# Reading a Heavy and Light Chain Interface on a Sulfur Carrier Protein

## The starting design and how it sits

The target is the molybdopterin synthase sulfur carrier subunit from Chloroflexota, a small protein that ends in a pair of glycines. The binder is an antibody Fv, one heavy and one light variable domain, with residues numbered sequentially along each chain. Every structure and every binding outcome described here comes from a structure prediction model; none has been measured.

Target sequence: MEDILEIHLRLYSILREKLPSESKGQAILKLDGGASLQDLLDKFEISRKIVISLNGTHELDMSRQLQDGDRVKIFSSFSGG

Starting design: VH: QVQLVQSGAEVKKPGSSVKVSCKASGGTEDEYQLSWVRQAPGQGLEWMGSIMPFVGLTNYAQKFQGRVTITADESTSTAYMELSSLRSEDTAVYYCARWTYSHSEHWGQGTLVTVSS VL: DIQMTQSPSSVSASVGDRVTITCRASQGIDDDLNWYQQKPGKAPKLLIYAASKLQSGVPSRFSGSGSGTDFTLTISSLQPEDFATYYCQQFGLLSTFGQGTKVEIK

This is the structural model for those sequences.
């Protein structure tokens, strides 16, 4: 309870379907302290290649521990079909 | 339809910088990747870097890291590429190219940058 | 950065010939590969994306195949307008072009 993270999520393109349509791909997530980027991703059953921007930087490490107020943007790769 | 129009040709001295613009017009999507690609006379295509303004990501080829800066101004639908510490081997045609999720691909007309003393 | 190696560097061919150009990535890139055609003084033109998908408006004599590290562009019956230089590109957040293959008249 004292360690509740507030994460600002934005999903783009087809990934917006993982959230209610009225949210327009945006959500504020409440996660337990110590949660990783992978823990966030596990909430969304994504079957396509994605790219993650964490606070404006491309993030490759899914074990990265999230911090309160983190801004996570997730989009589909432009490569492929 | 999208059209990419680049700024005009430039002649620069060694050691200076150049900033090339690429303006998009037409029904443009905001979820896109824009790249800068150059081609020296008689040579192949060389990718320099890209920007995705909608997510705030910029990536550079290792060769150009530290000398190139790619930016975008979404209010004017214009992207920029700035290359610093110019040398004669930077003489090339510089292209911008844009990709979207609809598999729409567009290239600018190219901008000749000549570096000579 | 990924290295992309095209072969051959040039090919001499006649109208009607089948032309095959190969591209090899230094590591696996799935199907993240584009093929381009470029004529002198012009911007490149996308032919194939996602290794095998034909871009709108490109003639069906062009085809692409492969995945992982080995990729092929095929022109089934070379036409006069196909004499040009062809490039493969690993396309992603980072990108790399092959060195190009010039297709010229025999």
């Amino acid at each position: 309870m004292e360690d509740i993270l507030e994460i600002h999520l934005r999903l783009y393109s087809i990934l917006r379907e993982k959230l209610p349509s009225e949210s327009k791909g945006q959500a504020i997530l409440k996660l337990d302290g110590g949660a990783s980027l992978q823990d966030l991703l596990d909430k969304f059953e994504i079957s396509r290649k994605i790219v993650i921007s964490l606070n404006g930087t491309h993030e490759l490490d899914m074990s990265r521990q999230l911090q309160d107020g983190d801004r996570v943007k997730i989009f589909s790769s432009f490569s492929g079909g | 339809q999208v059209q990419l129009v680049q700024s005009g040709a430039e002649v620069k001295k060694p050691g200076s910088s150049v900033k090339v613009s690429c303006k998009a017009s037409g029904g443009t999507e905001d979820e896109y990747q824009l790249s800068w690609v150059r081609q020296a006379p008689g040579q192949g295509l060389e990718w320099m870097g890209s920007i995705m303004p909608f997510v705030g990501l910029t990536n550079y080829a290792q060769k150009f890291q530290g000398r190139v800066t790619i930016t975008a101004d979404e209010s004017t639908s214009t992207a920029y590429m700035e290359l610093s510490s110019l040398r004669s081997e930077d003489t090339a045609v510089y292209y911008c190219a844009r990709w979207t999720y609809s598999h729409s691909e567009h290239w600018g007309q190219g901008t000749l940058v000549t570096v000579s003393s | 950065d990924i290295q992309m190696t095209q072969s051959p560097s040039s090919v001499s061919a006649s109208v009607g010939d089948r032309v095959t150009i190969t591209c090899r990535a230094s590591q696996g890139i799935d199907d993240d590969l584009n093929w381009y055609q470029q004529k002198p003084g012009k911007a490149p033109k996308l032919l194939i994306y996602a290794a095998s998908k034909l871009q709108s408006g490109v003639p069906s004599r062009f085809s692409g195949s492969g995945s992982g590290t080995d990729f092929t562009l095929t022109i089934s019956s070379l036409q006069p307008e196909d004499f040009a230089t062809y490039y493969c590109q690993q396309f992603g957040l980072l990108s790399t072009f092959g060195q190009g293959t010039k297709v010229e008249i025999k």

In the starting model, the heavy chain covers target Tyr12, Phe75 and Phe78 with Met52, Phe54 and Val55, while Leu57 reaches target Thr57 and His58. Heavy Gln33 lies against Phe78. Heavy Glu31 forms a salt bridge with target Arg16, and heavy Tyr101 hydrogen-bonds to the backbone of target Ser76. On the other side, light Asp30, Asp31 and Asp32 surround target Lys49, light Phe91 rests on Phe78 and Ser79, light Leu93 meets Val51 and His58, and light Ala50 touches Gly80.

Each variant below is built on the best design so far, called the parent. Try to guess each answer before reading it.

## Heavy CDR-H1 beside Phe78

Q: Heavy Tyr32 only grazes target Phe78, while heavy Tyr101 in CDR-H3 touches Ser13, Ser76 and Phe78. Determine whether predicted binding rises after arginine in place of heavy Tyr32 together with asparagine in place of heavy Tyr101.

A: No, it is predicted to fall, and by a large margin, so the parent stays. The model finds no placement it trusts for this variant, so there are no new contacts to read. Asparagine is smaller than tyrosine and not aromatic, which may cost the packing on Phe78, but the two edits came together and neither can be blamed alone.

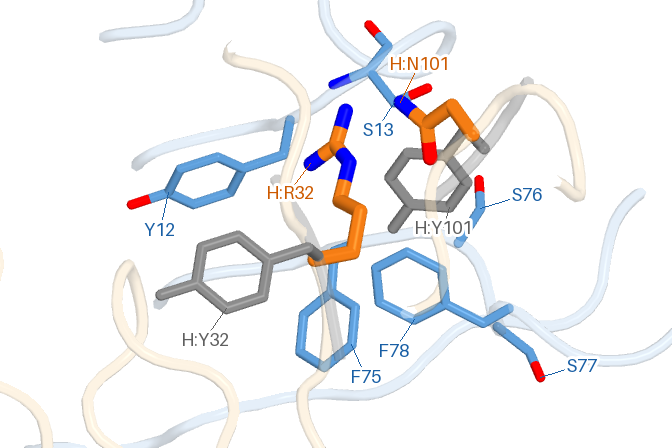
Arginine in place of heavy Tyr32 and asparagine in place of heavy Tyr101, laid onto the earlier design's pose near target Tyr12, Ser13 and Phe78, with old side chains gray, new ones orange and target residues blue. The close-ups each come from a single predicted structure, whose polar contacts are dashed; the text follows the consensus of the predictions, so the two can differ.

Q: Is glutamate in place of heavy Tyr32, as a single edit, expected to be affinity-enhancing or affinity-reducing?

A: It is expected to be strongly reducing, and the parent stays. Again the predicted pose is not trustworthy. Tyr32 has so little contact with Phe78 that the interface itself does not explain so large a loss.

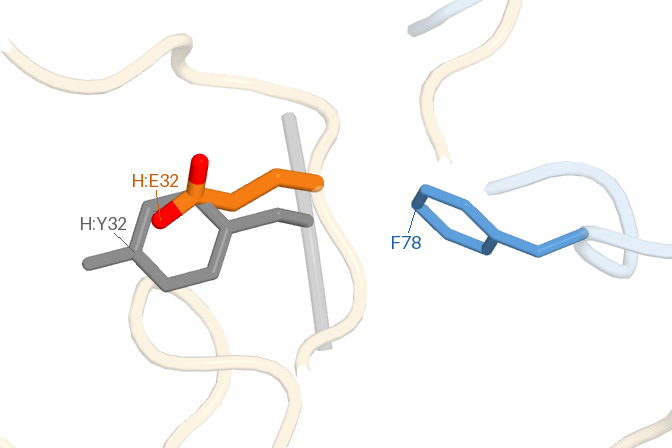
Glutamate in place of heavy Tyr32, with target Phe78.

Q: Light Asp32 in CDR-L1 pairs with target Lys49 and hydrogen-bonds to Ser79. When comparing with the parent, could you kindly tell me if glycine in place of heavy Tyr32, plus tyrosine in place of light Asp32, has improved predicted binding?

A: No, predicted binding has declined by a large margin, and the parent stays. No reliable pose emerges. Tyrosine carries no negative charge to offer Lys49, which probably hurts, though the heavy edit could account for the loss as well.

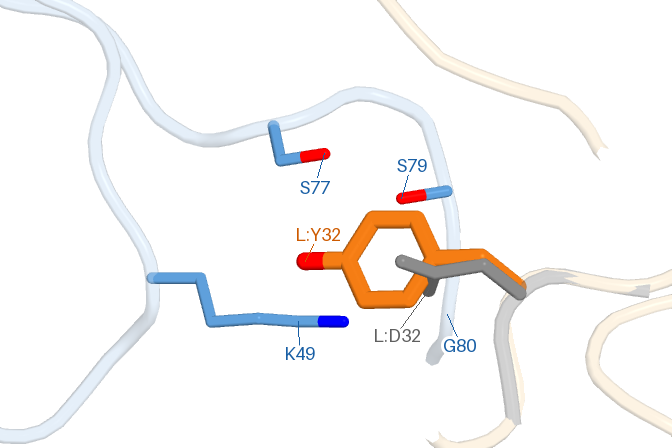
Tyrosine in place of light Asp32, laid onto the earlier design's pose near target Lys49, Ser77, Ser79 and Gly80.

## Heavy CDR-H3 near Phe78

Q: Heavy Trp99 has only a light touch on target Phe78. Determine whether the variant with tyrosine in place of heavy Trp99 retains, exceeds or falls short of the parent's predicted binding.

A: It is predicted to exceed it, and it becomes the new parent. Tyrosine has the same faint touch on Phe78 that tryptophan had, so the contacts do not show where the gain comes from.

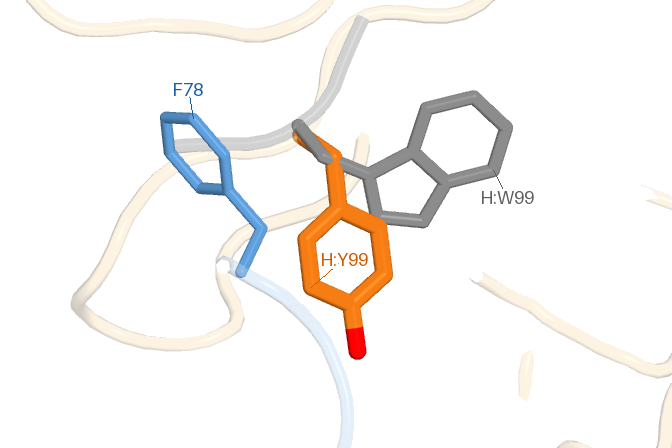
Tyrosine in place of heavy Trp99, with target Phe78.

## The light chain around Lys49 and the tail

Q: In this parent, light Asp31 merely brushes target Gly80 and Gly81, while light Phe91 in CDR-L3 lies on Phe78 and Ser79. Determine whether predicted binding rises after glutamate in place of light Asp31 and isoleucine in place of light Phe91.

A: No, it is predicted to fall by a large margin, and the parent stays. Isoleucine keeps Ser79 but loses Phe78. Light Asp30 gains a salt bridge with Lys49, yet light Ala50 lets go of Gly80 and light Asp32 loses a hydrogen bond to the Gly80 backbone. Losing an aromatic face against Phe78 may contribute, but the edits are not separated.

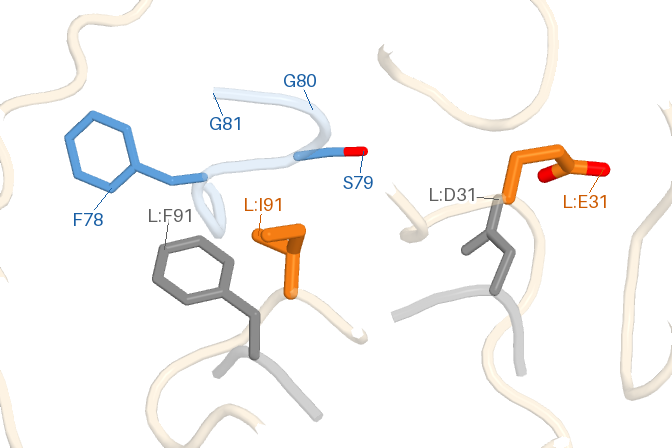
Isoleucine in place of light Phe91 and glutamate in place of light Asp31, with target Phe78, Ser79, Gly80 and Gly81.

Q: Light Leu93 lies against target Val51 and His58. Is valine in place of light Leu93 expected to be affinity-enhancing or affinity-reducing?

A: It is expected to be enhancing, and this variant becomes the parent. Valine holds the same two neighbors, so the contacts alone do not explain the gain; a slightly smaller greasy side chain may simply fit better here.

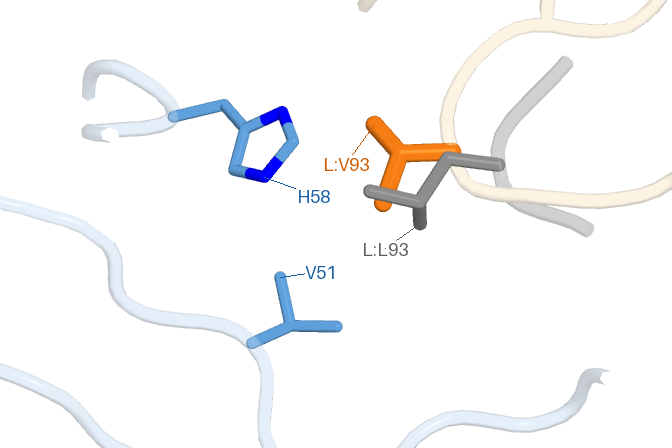
Valine in place of light Leu93, with target Val51 and His58.

Q: When comparing with the parent, could you kindly tell me if leucine in place of light Phe91, now a lone edit, has improved predicted binding?

A: No, predicted binding has declined, and the parent stays. Leucine still touches Ser79, and its backbone gains a hydrogen bond there, but contact with Phe78 is gone. The likely reason is that leucine lacks the flat aromatic ring that phenylalanine sets against Phe78.

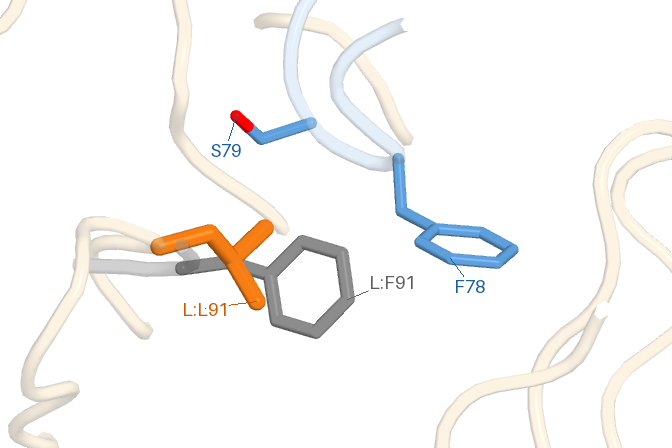
Leucine in place of light Phe91, with target Phe78 and Ser79.

Q: Light Gly92 sits next door, barely meeting target Ser79. Determine whether the variant with phenylalanine in place of light Asp32 and threonine in place of light Gly92 retains, exceeds or falls short of the parent's predicted binding.

A: It is predicted to fall far short, and the parent stays. Phenylalanine lies on Lys49, Ser79 and Gly80, but the salt bridge to Lys49 and the hydrogen bonds to Ser79 and the Gly80 backbone disappear. Light Phe91 also loses Phe78. Swapping a charge for a greasy ring beside a lysine is a plausible cause, with threonine's share unknown.

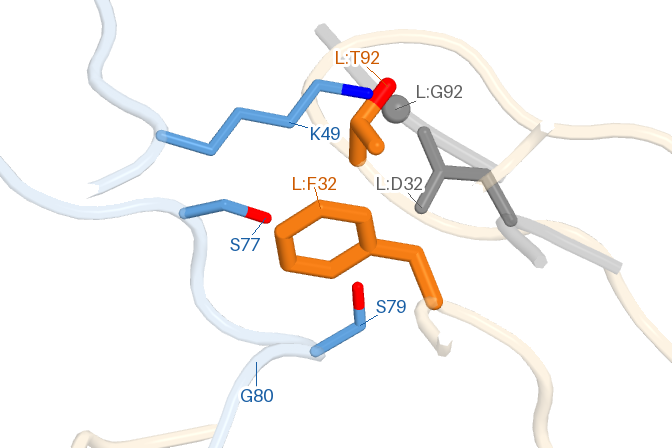
Phenylalanine in place of light Asp32 and threonine in place of light Gly92, with target Lys49, Ser77, Ser79 and Gly80.

## Both chains around Phe78 and its neighbors

Q: Heavy Gln33 in CDR-H1 rests on target Phe78. Determine whether predicted binding rises after methionine in place of heavy Gln33.

A: No, it is predicted to stay about flat, and the parent stays. Methionine rests on Phe78 just as glutamine did, in keeping with the small difference.

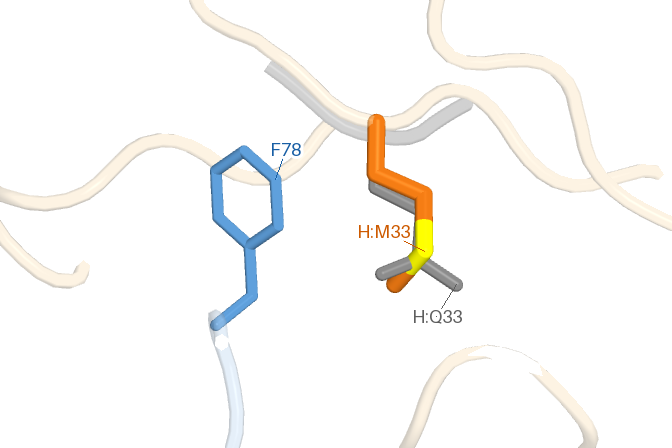
Methionine in place of heavy Gln33, with target Phe78.

Q: Heavy Glu31 pairs with target Arg16 and hydrogen-bonds to the Ser13 backbone. Is serine in place of heavy Glu31, with tryptophan in place of light Phe91, expected to be affinity-enhancing or affinity-reducing?

A: It is expected to be strongly reducing, and the parent stays. The model offers no dependable pose. Serine has no charge to pair with Arg16, a probable cost, but the larger ring at light position 91 may matter too.

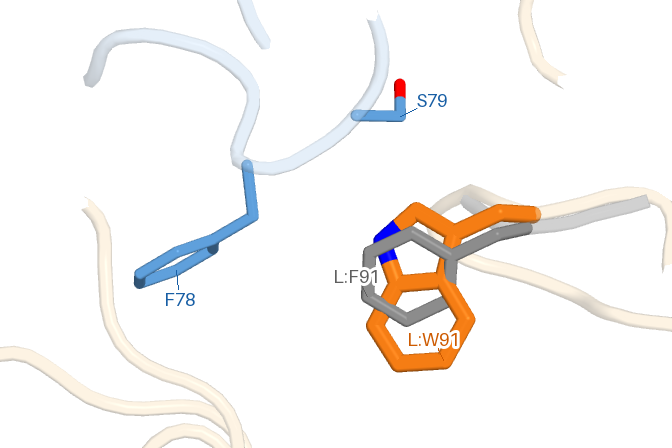
Tryptophan in place of light Phe91, laid onto the earlier design's pose near target Phe78 and Ser79.

Q: Heavy Val55 in CDR-H2 covers target Tyr12 and Phe75. When comparing with the parent, could you kindly tell me if isoleucine in place of heavy Val55, plus phenylalanine in place of light Gly92, has improved predicted binding?

A: No, predicted binding has declined by a large margin, and the parent stays. Isoleucine keeps Phe75 but gives up Tyr12. The new light Phe92 reaches Lys49, Val51 and Ser77, while heavy Tyr101 loses its hydrogen bond to the Ser76 backbone. A large ring in place of glycine may disturb the fit, though the pair cannot be untangled.

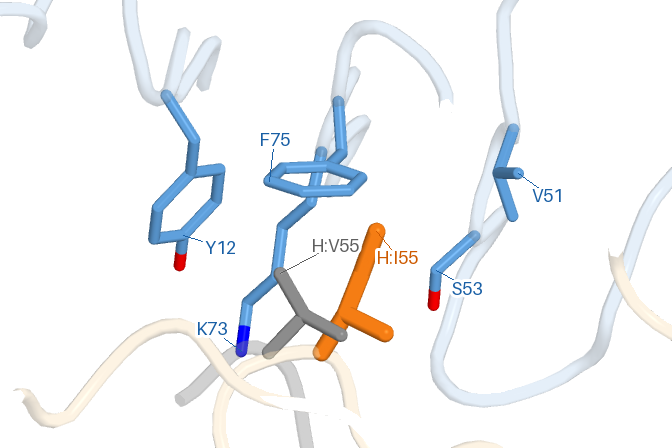
Isoleucine in place of heavy Val55, with target Tyr12, Val51, Ser53, Lys73 and Phe75.

Q: Determine whether the variant with glutamine in place of heavy Glu31 and leucine in place of heavy Tyr101 retains, exceeds or falls short of the parent's predicted binding.

A: It is predicted to fall short, and the parent stays. Glutamine is neutral, and the salt bridge to Arg16 goes, along with the hydrogen bond to the Ser13 backbone. Leucine still meets Ser76 and Phe78 but loses Ser13 and the hydrogen bond to the Ser76 backbone. Fewer polar links probably explain the drop, without showing which edit costs more.

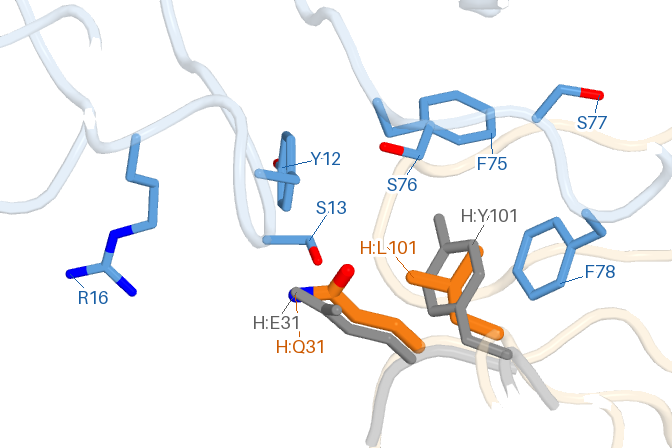
Leucine in place of heavy Tyr101 and glutamine in place of heavy Glu31, with target Tyr12, Ser13, Arg16, Ser76 and Phe78.

## The Lys49 corner and CDR-H1

Q: Heavy Ser104 in CDR-H3 has no lasting contact with the target, and light Asp31 now pairs with target Lys49 and hydrogen-bonds to the Gly81 backbone. Determine whether predicted binding rises after lysine in place of heavy Ser104 and asparagine in place of light Asp31.

A: Yes, it is predicted to rise, and this variant becomes the parent. Asparagine trades the salt bridge for a hydrogen bond to Lys49 and gives up Gly81; the new heavy Lys104 still has no steady target contact. These changes do not explain the gain, nor which edit brings it.

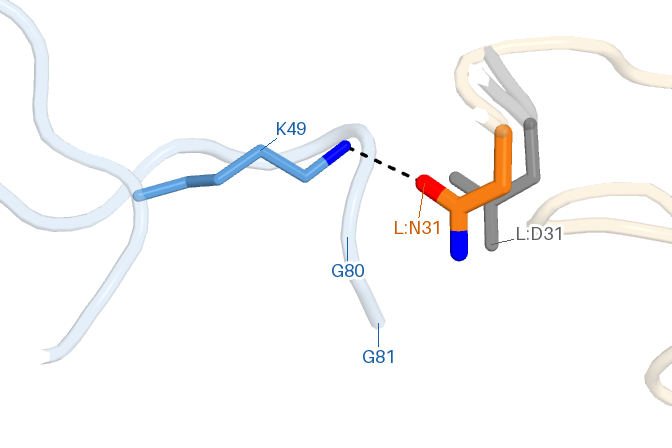
Asparagine in place of light Asp31, with target Lys49, Gly80 and Gly81.

Q: Is tryptophan in place of heavy Tyr32 expected to be affinity-enhancing or affinity-reducing?

A: It is expected to be strongly reducing, and the parent stays. No trusted pose appears, even though tryptophan is also aromatic. The slight touch on Phe78 cannot account for this; tyrosine may matter to the loop's own shape, which the contacts do not show.

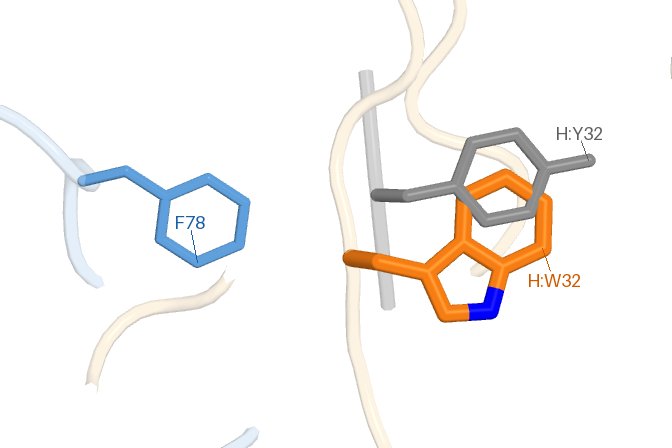
Tryptophan in place of heavy Tyr32, with target Phe78.

## The heavy chain over Phe75 and Phe78

Q: When comparing with the parent, could you kindly tell me if leucine in place of heavy Val55, with tryptophan in place of heavy Tyr101, has improved predicted binding?

A: No, predicted binding has declined, and the parent stays. Leucine keeps Tyr12 and Phe75 and adds Val51 and Lys73. Tryptophan, however, moves to Ser13, Ile14 and Phe75, losing Phe78 and the hydrogen bond to the Ser76 backbone. That lost polar link may outweigh the added packing, though the edits are not tested apart.

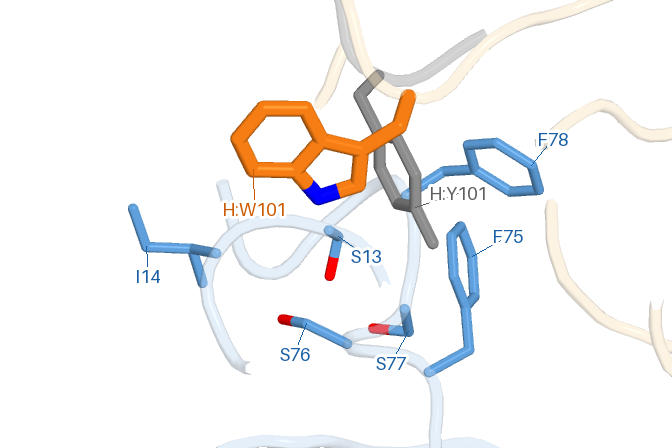
Tryptophan in place of heavy Tyr101, with target Ser13, Ile14, Phe75, Ser76 and Phe78.

Q: Heavy Met52 in CDR-H2 lies on target Phe75 and Phe78. Determine whether the variant with methionine in place of heavy Gln33 and valine in place of heavy Met52 retains, exceeds or falls short of the parent's predicted binding.

A: It is predicted to exceed it, and it becomes the parent. Methionine stays on Phe78, while valine keeps only Phe75. Elsewhere, light Val93 gains Phe75 and light Leu94 gains His58, though heavy Phe54 loses Phe75. The smaller valine may let the surrounding side chains settle better, but the gain belongs to the pair.

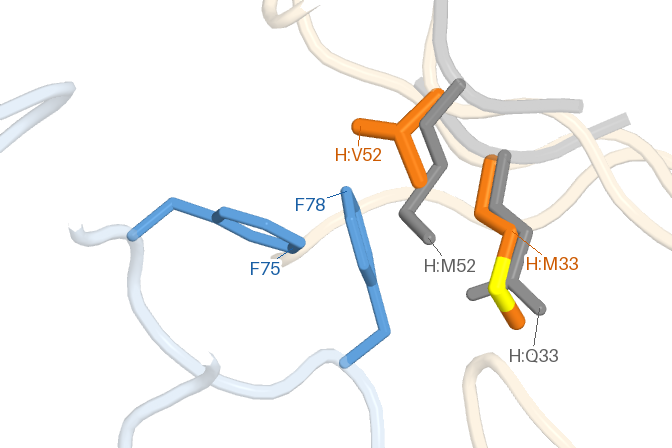
Valine in place of heavy Met52 and methionine in place of heavy Gln33, with target Phe75 and Phe78.

## The finished complex

The last parent is the overall best, predicted to bind far better than the starting design. It carries heavy Met33, Val52, Tyr99 and Lys104, and light Asn31 and Val93.

Final design: VH: QVQLVQSGAEVKKPGSSVKVSCKASGGTEDEYMLSWVRQAPGQGLEWMGSIVPFVGLTNYAQKFQGRVTITADESTSTAYMELSSLRSEDTAVYYCARYTYSHKEHWGQGTLVTVSS VL: DIQMTQSPSSVSASVGDRVTITCRASQGIDNDLNWYQQKPGKAPKLLIYAASKLQSGVPSRFSGSGSGTDFTLTISSLQPEDFATYYCQQFGVLSTFGQGTKVEIK

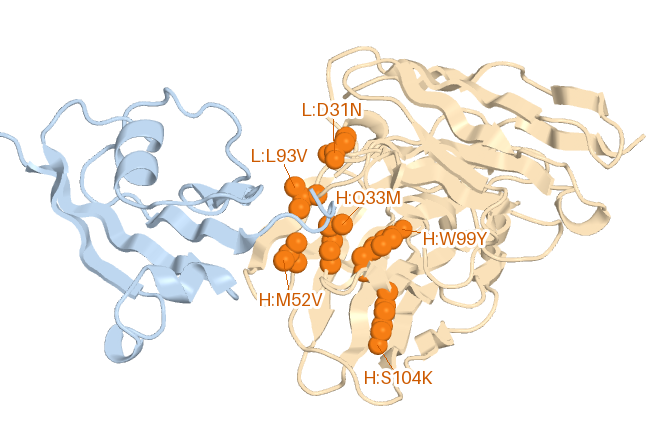
The whole final complex, with the target pale blue, the binder pale orange and the side chains that differ from the start shown as orange spheres.

## What this target wants from a binder

The predictions favor a greasy heavy-chain surface over target Tyr12, Phe75 and Phe78. Valine at heavy 55 outlasts isoleucine and leucine, though both were tried with other edits. Heavy 33 accepts glutamine or methionine, and valine at heavy 52 does well alongside that methionine.

Around this surface, polar links appear to matter. Heavy 31 favors a negative charge facing Arg16, and heavy 101 favors tyrosine, which packs and also hydrogen-bonds to the Ser76 backbone. Replacements at both positions lose ground, but always in company.

On the light chain, position 91 favors phenylalanine against Phe78; leucine alone is enough to weaken predicted binding. Position 32 favors aspartate, facing Lys49 and Ser79, over aromatic rings. Position 31 is looser, since asparagine appears in a gain. Valine suits position 93, beside Val51 and His58.

The clearest thing to avoid is changing heavy Tyr32: glutamate and tryptophan each bring a large predicted loss alone, despite its slight contact. Bulkier residues at light Gly92 also look risky, though never tested singly. And tyrosine at heavy 99 is a reminder that a predicted gain can come without any visible change in contact.